User: How does a nanobody grip a largely helical surface where greasy side chains lie among charged ones? The target is a CopG family transcriptional regulator from Deinococcus.

Target sequence: MTQVKFGRHLHEKPPFEINDLTFSGLPLSLAEERRLATSGEGETEADLMNAVLDALAEVLNARAQGRHVDAGWLTENLAPADVEGILDYLRTGTAS

Starting nanobody: QVQLVESGGGVVQPGRSLRLSCAASGSIIRIFGMGWYRQAPGKQRELVASIKSSDGSTNYADSVKGRFTISRDNSKNTMYLQMNSLKPEDTAVYYCYARGLVVTPSDTLEINNYWGQGTQVTVSS

Predicted starting complex, target first:
Amino acid sequence: MTQVKFGRHLHEKPPFEINDLTFSGLPLSLAEERRLATSGEGETEADLMNAVLDALAEVLNARAQGRHVDAGWLTENLAPADVEGILDYLRTGTAS
Amino acid sequence: QVQLVESGGGVVQPGRSLRLSCAASGSIIRIFGMGWYRQAPGKQRELVASIKSSDGSTNYADSVKGRFTISRDNSKNTMYLQMNSLKPEDTAVYYCYARGLVVTPSDTLEINNYWGQGTQVTVSS
């Protein structure tokens, strides 16, 4: 008899690359979704954008198979659409 | 292309309640805050209630404190305004407002302010 199983590892997608760095396709956890949704609010637009990129870097680094990244690296290596694309890829059951 | 869509407005008698909803859609990376403004005939648009995404802190106009409650579901980019004990002076067009980081159609990251088209609330006997 087949048991019903849950867990975000059951929904892991193939690894993906950003330039020369590889990251696992483990879906976002609820904690990671909360981190992305509540990352700090600075007074400038630059502060707000950096807070989002810092949260994205943390999510990526939890999946990194090589070097870790930071907000500065992401700014230099991601196009704006890539930010949305990575988050969509990591979300279970996401419809674009 | 970010859109805010309000719903829940209508005509009610004084003392009754209404619940407004605002759904944000589009290529939204993050919403930093949302709120409700209102504009009565002949008056300037005024803040009614706001809520921050970072800590859920709220702010209310003095005229609505204790009667109105703002809430947000971050997972759905949806905000609500529960309006209790409505008074004739609450009559206005209510506008949803959001500030967010978005991917524009020209593939840029921008932080912009967005407004809904408004929903009419009329409190009349």

Advisor: It has to cover the nonpolar patches without stranding polar groups away from water or a partner. The structures and outcomes that follow all come from computation, not from experiment. Numbering runs sequentially along each chain, rather than by an antibody scheme.

User: The first round makes D107Y and T108R in the binder's CDR3. What happens?

Advisor: D107 rests on target P80 and hydrogen-bonds to the backbone of target A81, while T108 only grazes P80. The pair is predicted to weaken binding greatly, so the start remains the running best. No reliable pose emerges. Tyrosine may be too bulky here, but arginine could equally be responsible.

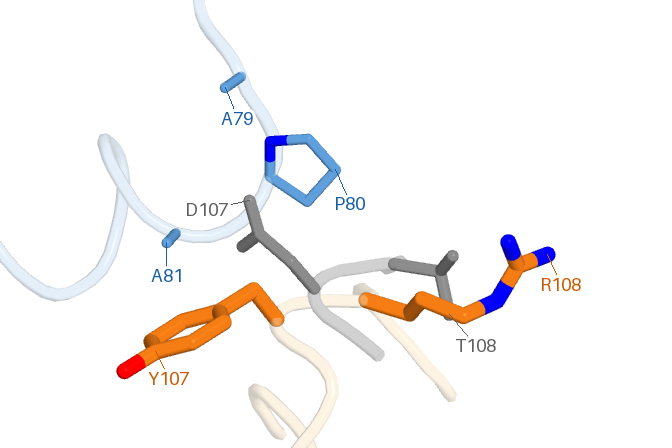
D107Y and T108R near target A79, P80 and A81, with old side chains gray, new ones orange and target residues blue. Each close-up shows one of several predicted models, with close polar atoms joined by dashes; the text goes by what most predictions agree on, which may be fewer bonds.

User: What about R30Q, S54R and T108E?

Advisor: In CDR1, R30 lies against target A37, T38, S39 and V52, hydrogen-bonding to A37 and S39. In CDR2, S54 touches target E41, and T108 skims target P80. Predicted binding strengthens, making this the running best. Q30 sits on target L36 and A37 and hydrogen-bonds to target R91, which also bonds to the binder's backbone at I29. R54 meets target T38 and S39, and E108 stays peripheral. A neutral amide plausibly suits R91 better than another positive charge, though the three mutations share the credit.

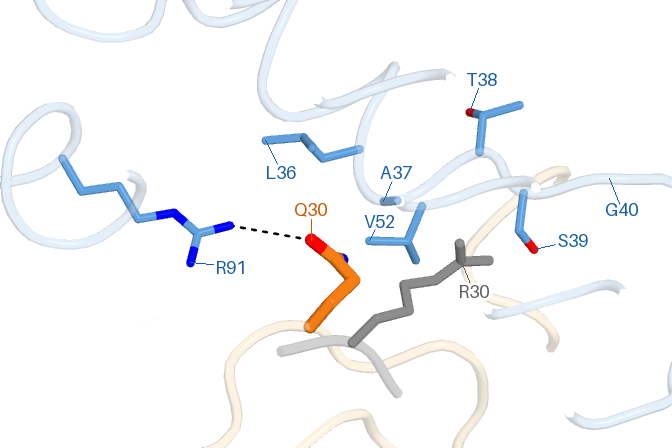
R30Q among target L36, A37, S39, V52 and R91.

User: Next come F32Y and E108M.

Advisor: F32 nestles against target S39, L48 and V52, and E108 hardly reaches target P80. These mutations are predicted to weaken binding and are dropped. Y32 trades L48 and V52 for target A37, G40 and a hydrogen bond to S39, while M108 stays marginal. The hydroxyl may draw the ring off its greasy patch.

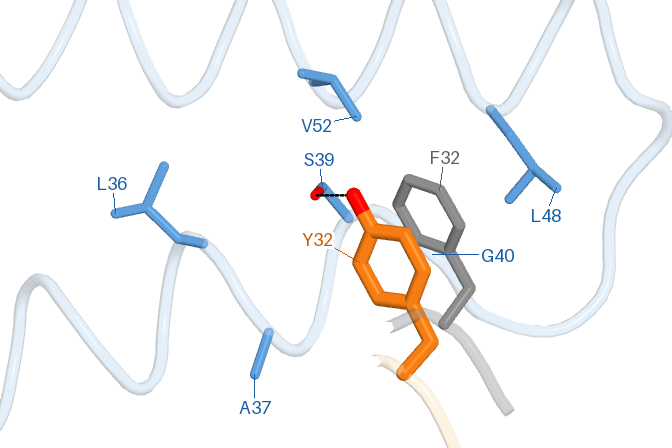
F32Y near target A37, S39, G40, L48 and V52.

User: And R54H with I111W?

Advisor: R54 contacts target T38 and S39, and I111 in CDR3 covers target E45, L48 and M49. The prediction is much weaker binding, so neither is kept. There is no dependable pose to inspect. Tryptophan might crowd the target helix, but histidine's part cannot be separated.

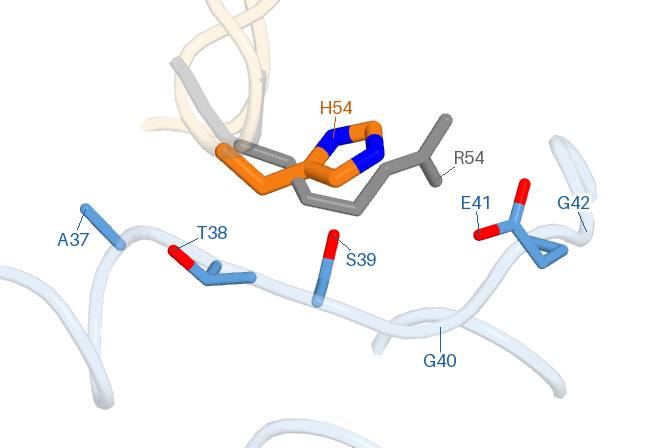
R54H laid onto the earlier design's pose, near target T38, S39 and E41.

User: How do F32P and R54S fare?

Advisor: F32 lies on target S39, L48 and V52, and R54 on target T38 and S39. Binding is predicted to weaken sharply, leaving the running best unchanged. The model finds no convincing pose. Proline removes the aromatic ring and constrains the backbone, making it a plausible but unproven cause.

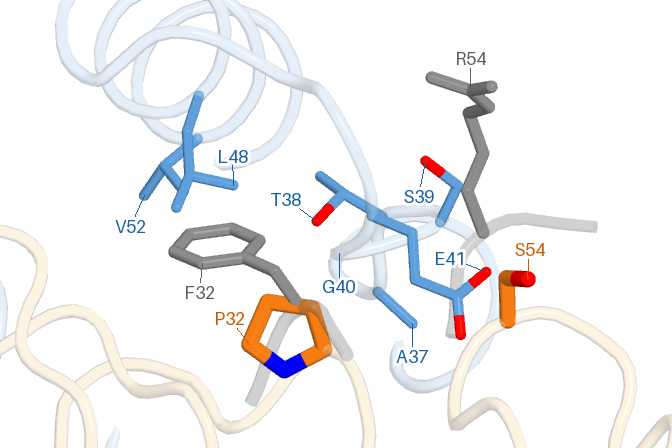
R54S and F32P near target T38, S39, L48 and V52.

User: What do I29V and I111V do?

Advisor: I29 touches target E84 and hydrogen-bonds through its backbone to target R91. I111 meets target E45, L48 and M49. Trimming both is predicted to strengthen binding, and this becomes the running best. V29 adds target V83, while V111 gives up M49. Binder L101 regains target V52, and D107 again engages target P80 and A81, although L109 loses V83. Smaller side chains may let the loops settle closer.

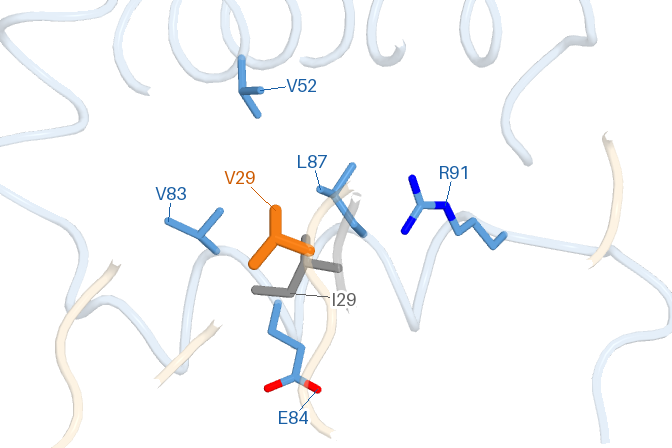
I29V near target V83, E84, L87 and R91.

User: Then G33T and D107N?

Advisor: G33 has no lasting target contact, whereas D107 touches target P80 and bonds to the A81 backbone. Predicted binding is essentially unchanged, so the running best stands. T33 finds no steady partner, and N107 keeps the hydrogen bond without the P80 packing. The similar shapes of asparagine and aspartate may explain the tolerance.

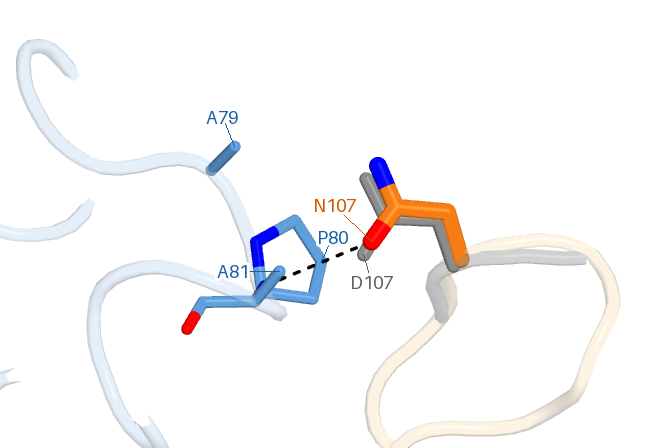
D107N beside target A79, P80 and A81.

User: What follows from V29I and R54K?

Advisor: V29 contacts target V83, E84 and R91. R54 now lies on target A37 and T38, with a backbone-to-backbone hydrogen bond to A37. Together they are predicted to weaken binding and are discarded. I29 keeps valine's partners, but K54 retains only T38. In CDR3, V111 gains target M49 and a backbone bond to E45, while L109 loses M49. Isoleucine's extra bulk may shift the fit, though lysine could contribute.

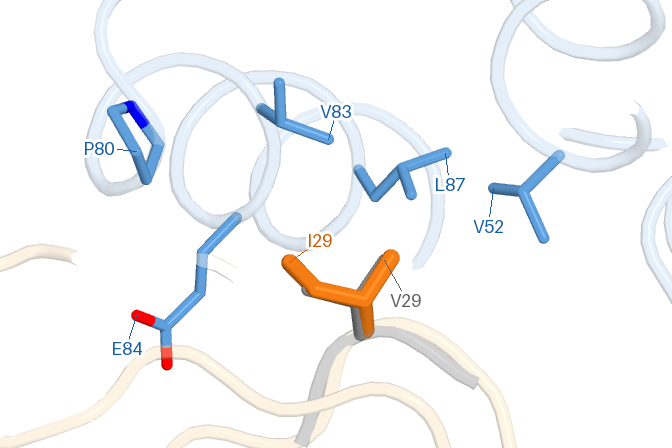
V29I near target V83, E84 and L87.

User: And D107N by itself?

Advisor: D107 has its contact with target P80 and its bond to the A81 backbone. The mutation leaves predicted binding about level and is not adopted. N107 only brushes target A79, P80 and A81, suggesting that neither the charge nor that hydrogen bond is essential.

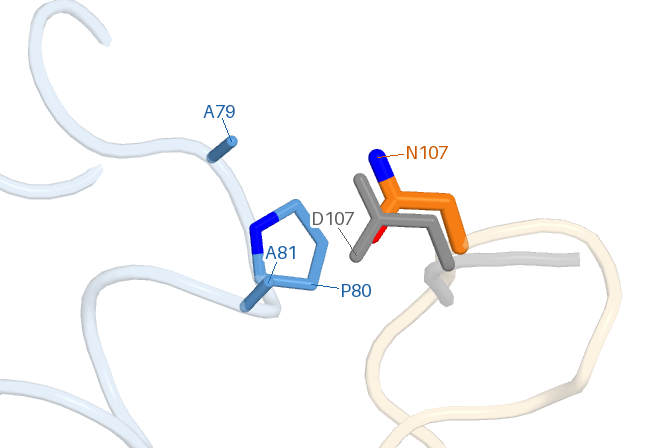
D107N alone, near target A79, P80 and A81.

User: What does G100A do?

Advisor: G100, in CDR3, makes no steady contact with the target. Alanine is predicted to strengthen binding, giving a new running best. A100 has no steady contact either, so contacts do not explain the gain. Alanine allows fewer backbone conformations than glycine and may help hold the loop in shape.

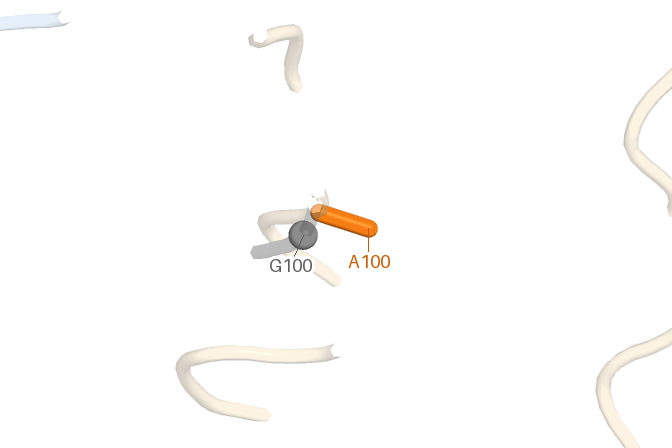
G100A, with no target residue close enough to be drawn.

User: What does G26S do?

Advisor: G26, in CDR1, just brushes target E84. Weaker binding is predicted, so glycine stays. S26 has no steady contact, and binder V103 picks up target E84. That explains little, though this loop may need a backbone shape that glycine adopts more easily.

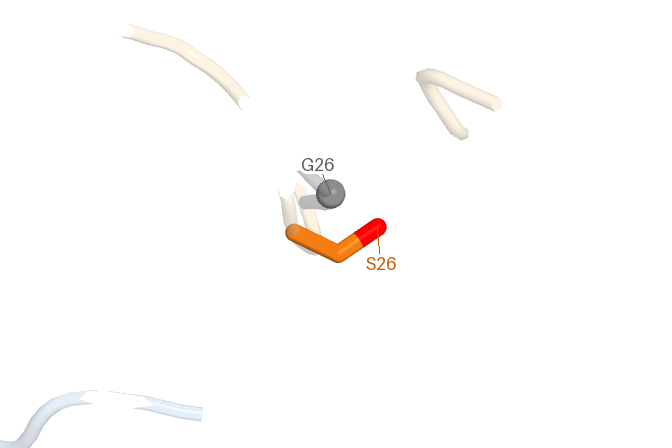
G26S, with no target residue close enough to be drawn.

User: How about Q30F?

Advisor: Q30 lies against target L36, A37 and V52 and hydrogen-bonds to target R91. Phenylalanine is predicted to weaken binding severely and is rejected. F30 keeps L36 and A37 but loses V52 and the R91 bond. The ring probably cannot replace the amide as arginine's polar partner.

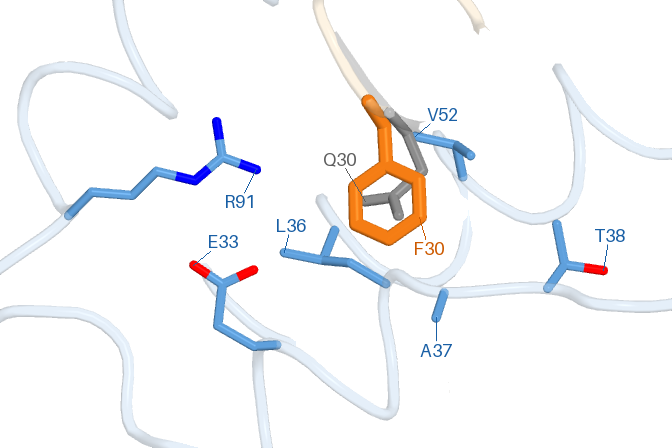
Q30F among target L36, A37, V52 and R91.

User: And Q30H together with D107N?

Advisor: Q30 links target L36, A37, V52 and R91, while D107 engages target P80 and A81. A large loss of binding is predicted, and the running best holds. H30 touches A37 and V52 but bonds to the target S39 backbone instead of R91. Binder V29 loses target E84 and R91, and N107 makes only glancing contact. Since D107N was neutral earlier, histidine is the likelier cause.

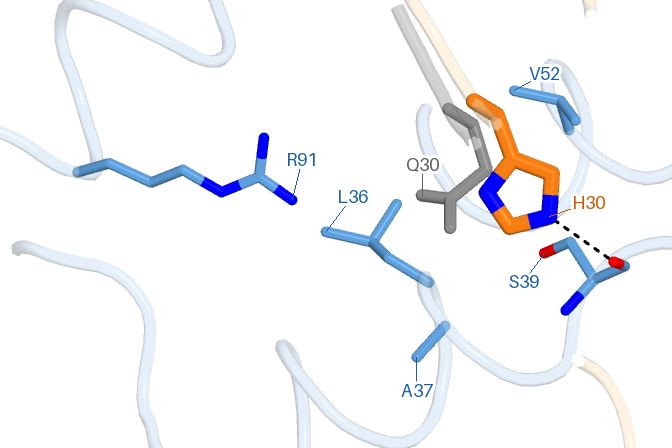
Q30H near target A37, S39, V52 and R91.

User: What comes of R99Y and L109I?

Advisor: In CDR3, R99 leans on target L48, and L109 spans target M49 and P80. This pair is predicted to weaken binding markedly and is set aside. No trustworthy pose results. Either losing a positive charge near target E45 or moving the leucine's branch toward the backbone could spoil the fit.

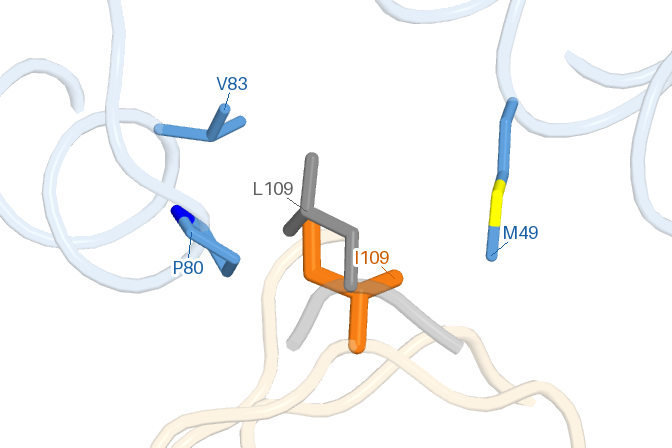
L109I near target M49, P80 and V83.

User: What if R54S is made alone?

Advisor: In the running best, R54 touches only target A37. Predicted binding barely moves, and arginine is retained. S54 contacts target T38 instead. Arginine therefore seems dispensable here, which points toward proline as the problem in the F32P round.

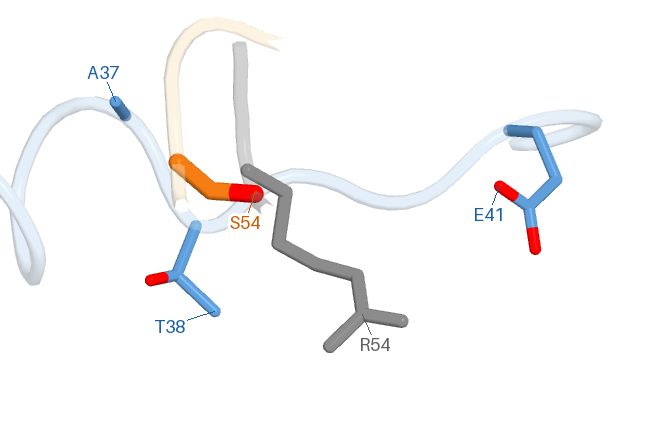
R54S near target A37, T38 and E41.

User: Now Q30R and R54G?

Advisor: Q30 contacts target L36, A37, V52 and R91, and R54 rests on A37. Binding is predicted to become far weaker, so neither carries forward. R30 touches A37 and V52 and bonds to the L36 and A37 backbones, but both it and binder V29 lack their bonds to R91. G54 scarcely reaches the target. Repulsion between R30 and target R91 is plausible, although glycine may also loosen CDR2.

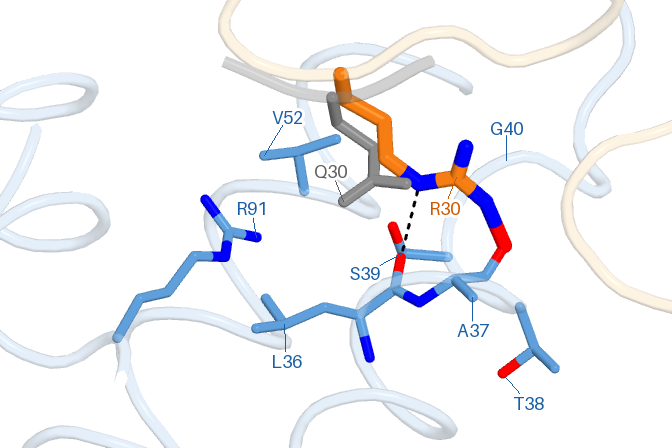
Q30R near target L36, A37, V52 and R91.

User: And S27I with V103I?

Advisor: S27 grazes target E84, and V103 sits on target P80 and A81. The combination is predicted to weaken binding and is not kept. Both isoleucines now press on E84, I103 loses A81, and the binder's R54 backbone gains a hydrogen bond to target R34. Surrounding a carboxylate with hydrocarbon may cost it favorable contact with water.

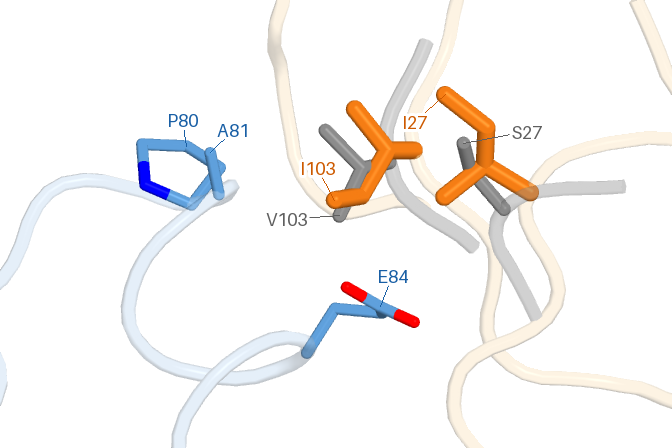
V103I and S27I near target P80, A81 and E84.

User: Which design comes out on top, and what does this target want?

Advisor: The best is the design from the G100A round, carrying I29V, R30Q, S54R, G100A, T108E and I111V. It is predicted to bind far more strongly than the start, with moderate confidence in the modelled interface.

Final nanobody: QVQLVESGGGVVQPGRSLRLSCAASGSIVQIFGMGWYRQAPGKQRELVASIKSRDGSTNYADSVKGRFTISRDNSKNTMYLQMNSLKPEDTAVYYCYARALVVTPSDELEVNNYWGQGTQVTVSS

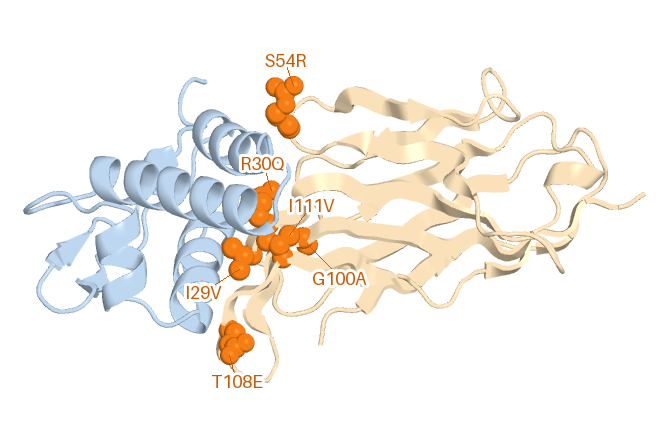
The whole final complex, with the target pale blue, the binder pale orange and side chains that differ from the start as orange spheres.

The predictions favor glutamine at binder position 30, which joins the V29 backbone in hydrogen-bonding to target R91. They favor nonpolar cover for target L48, M49, V52 and P80, supplied by F32, L101, V103, L109 and V111, with R99 also against L48. Compact valines at 29 and 111 are favored as a pair, as are alanine at 100 and glycine at 26 for what may be reasons of loop shape. Position 54 tolerates serine, and 107 tolerates asparagine.

They disfavor phenylalanine at 30 and, on evidence from paired mutations, histidine or arginine there, tyrosine or proline at 32, large rings at 99, 107 or 111, and extra hydrocarbon around target E84.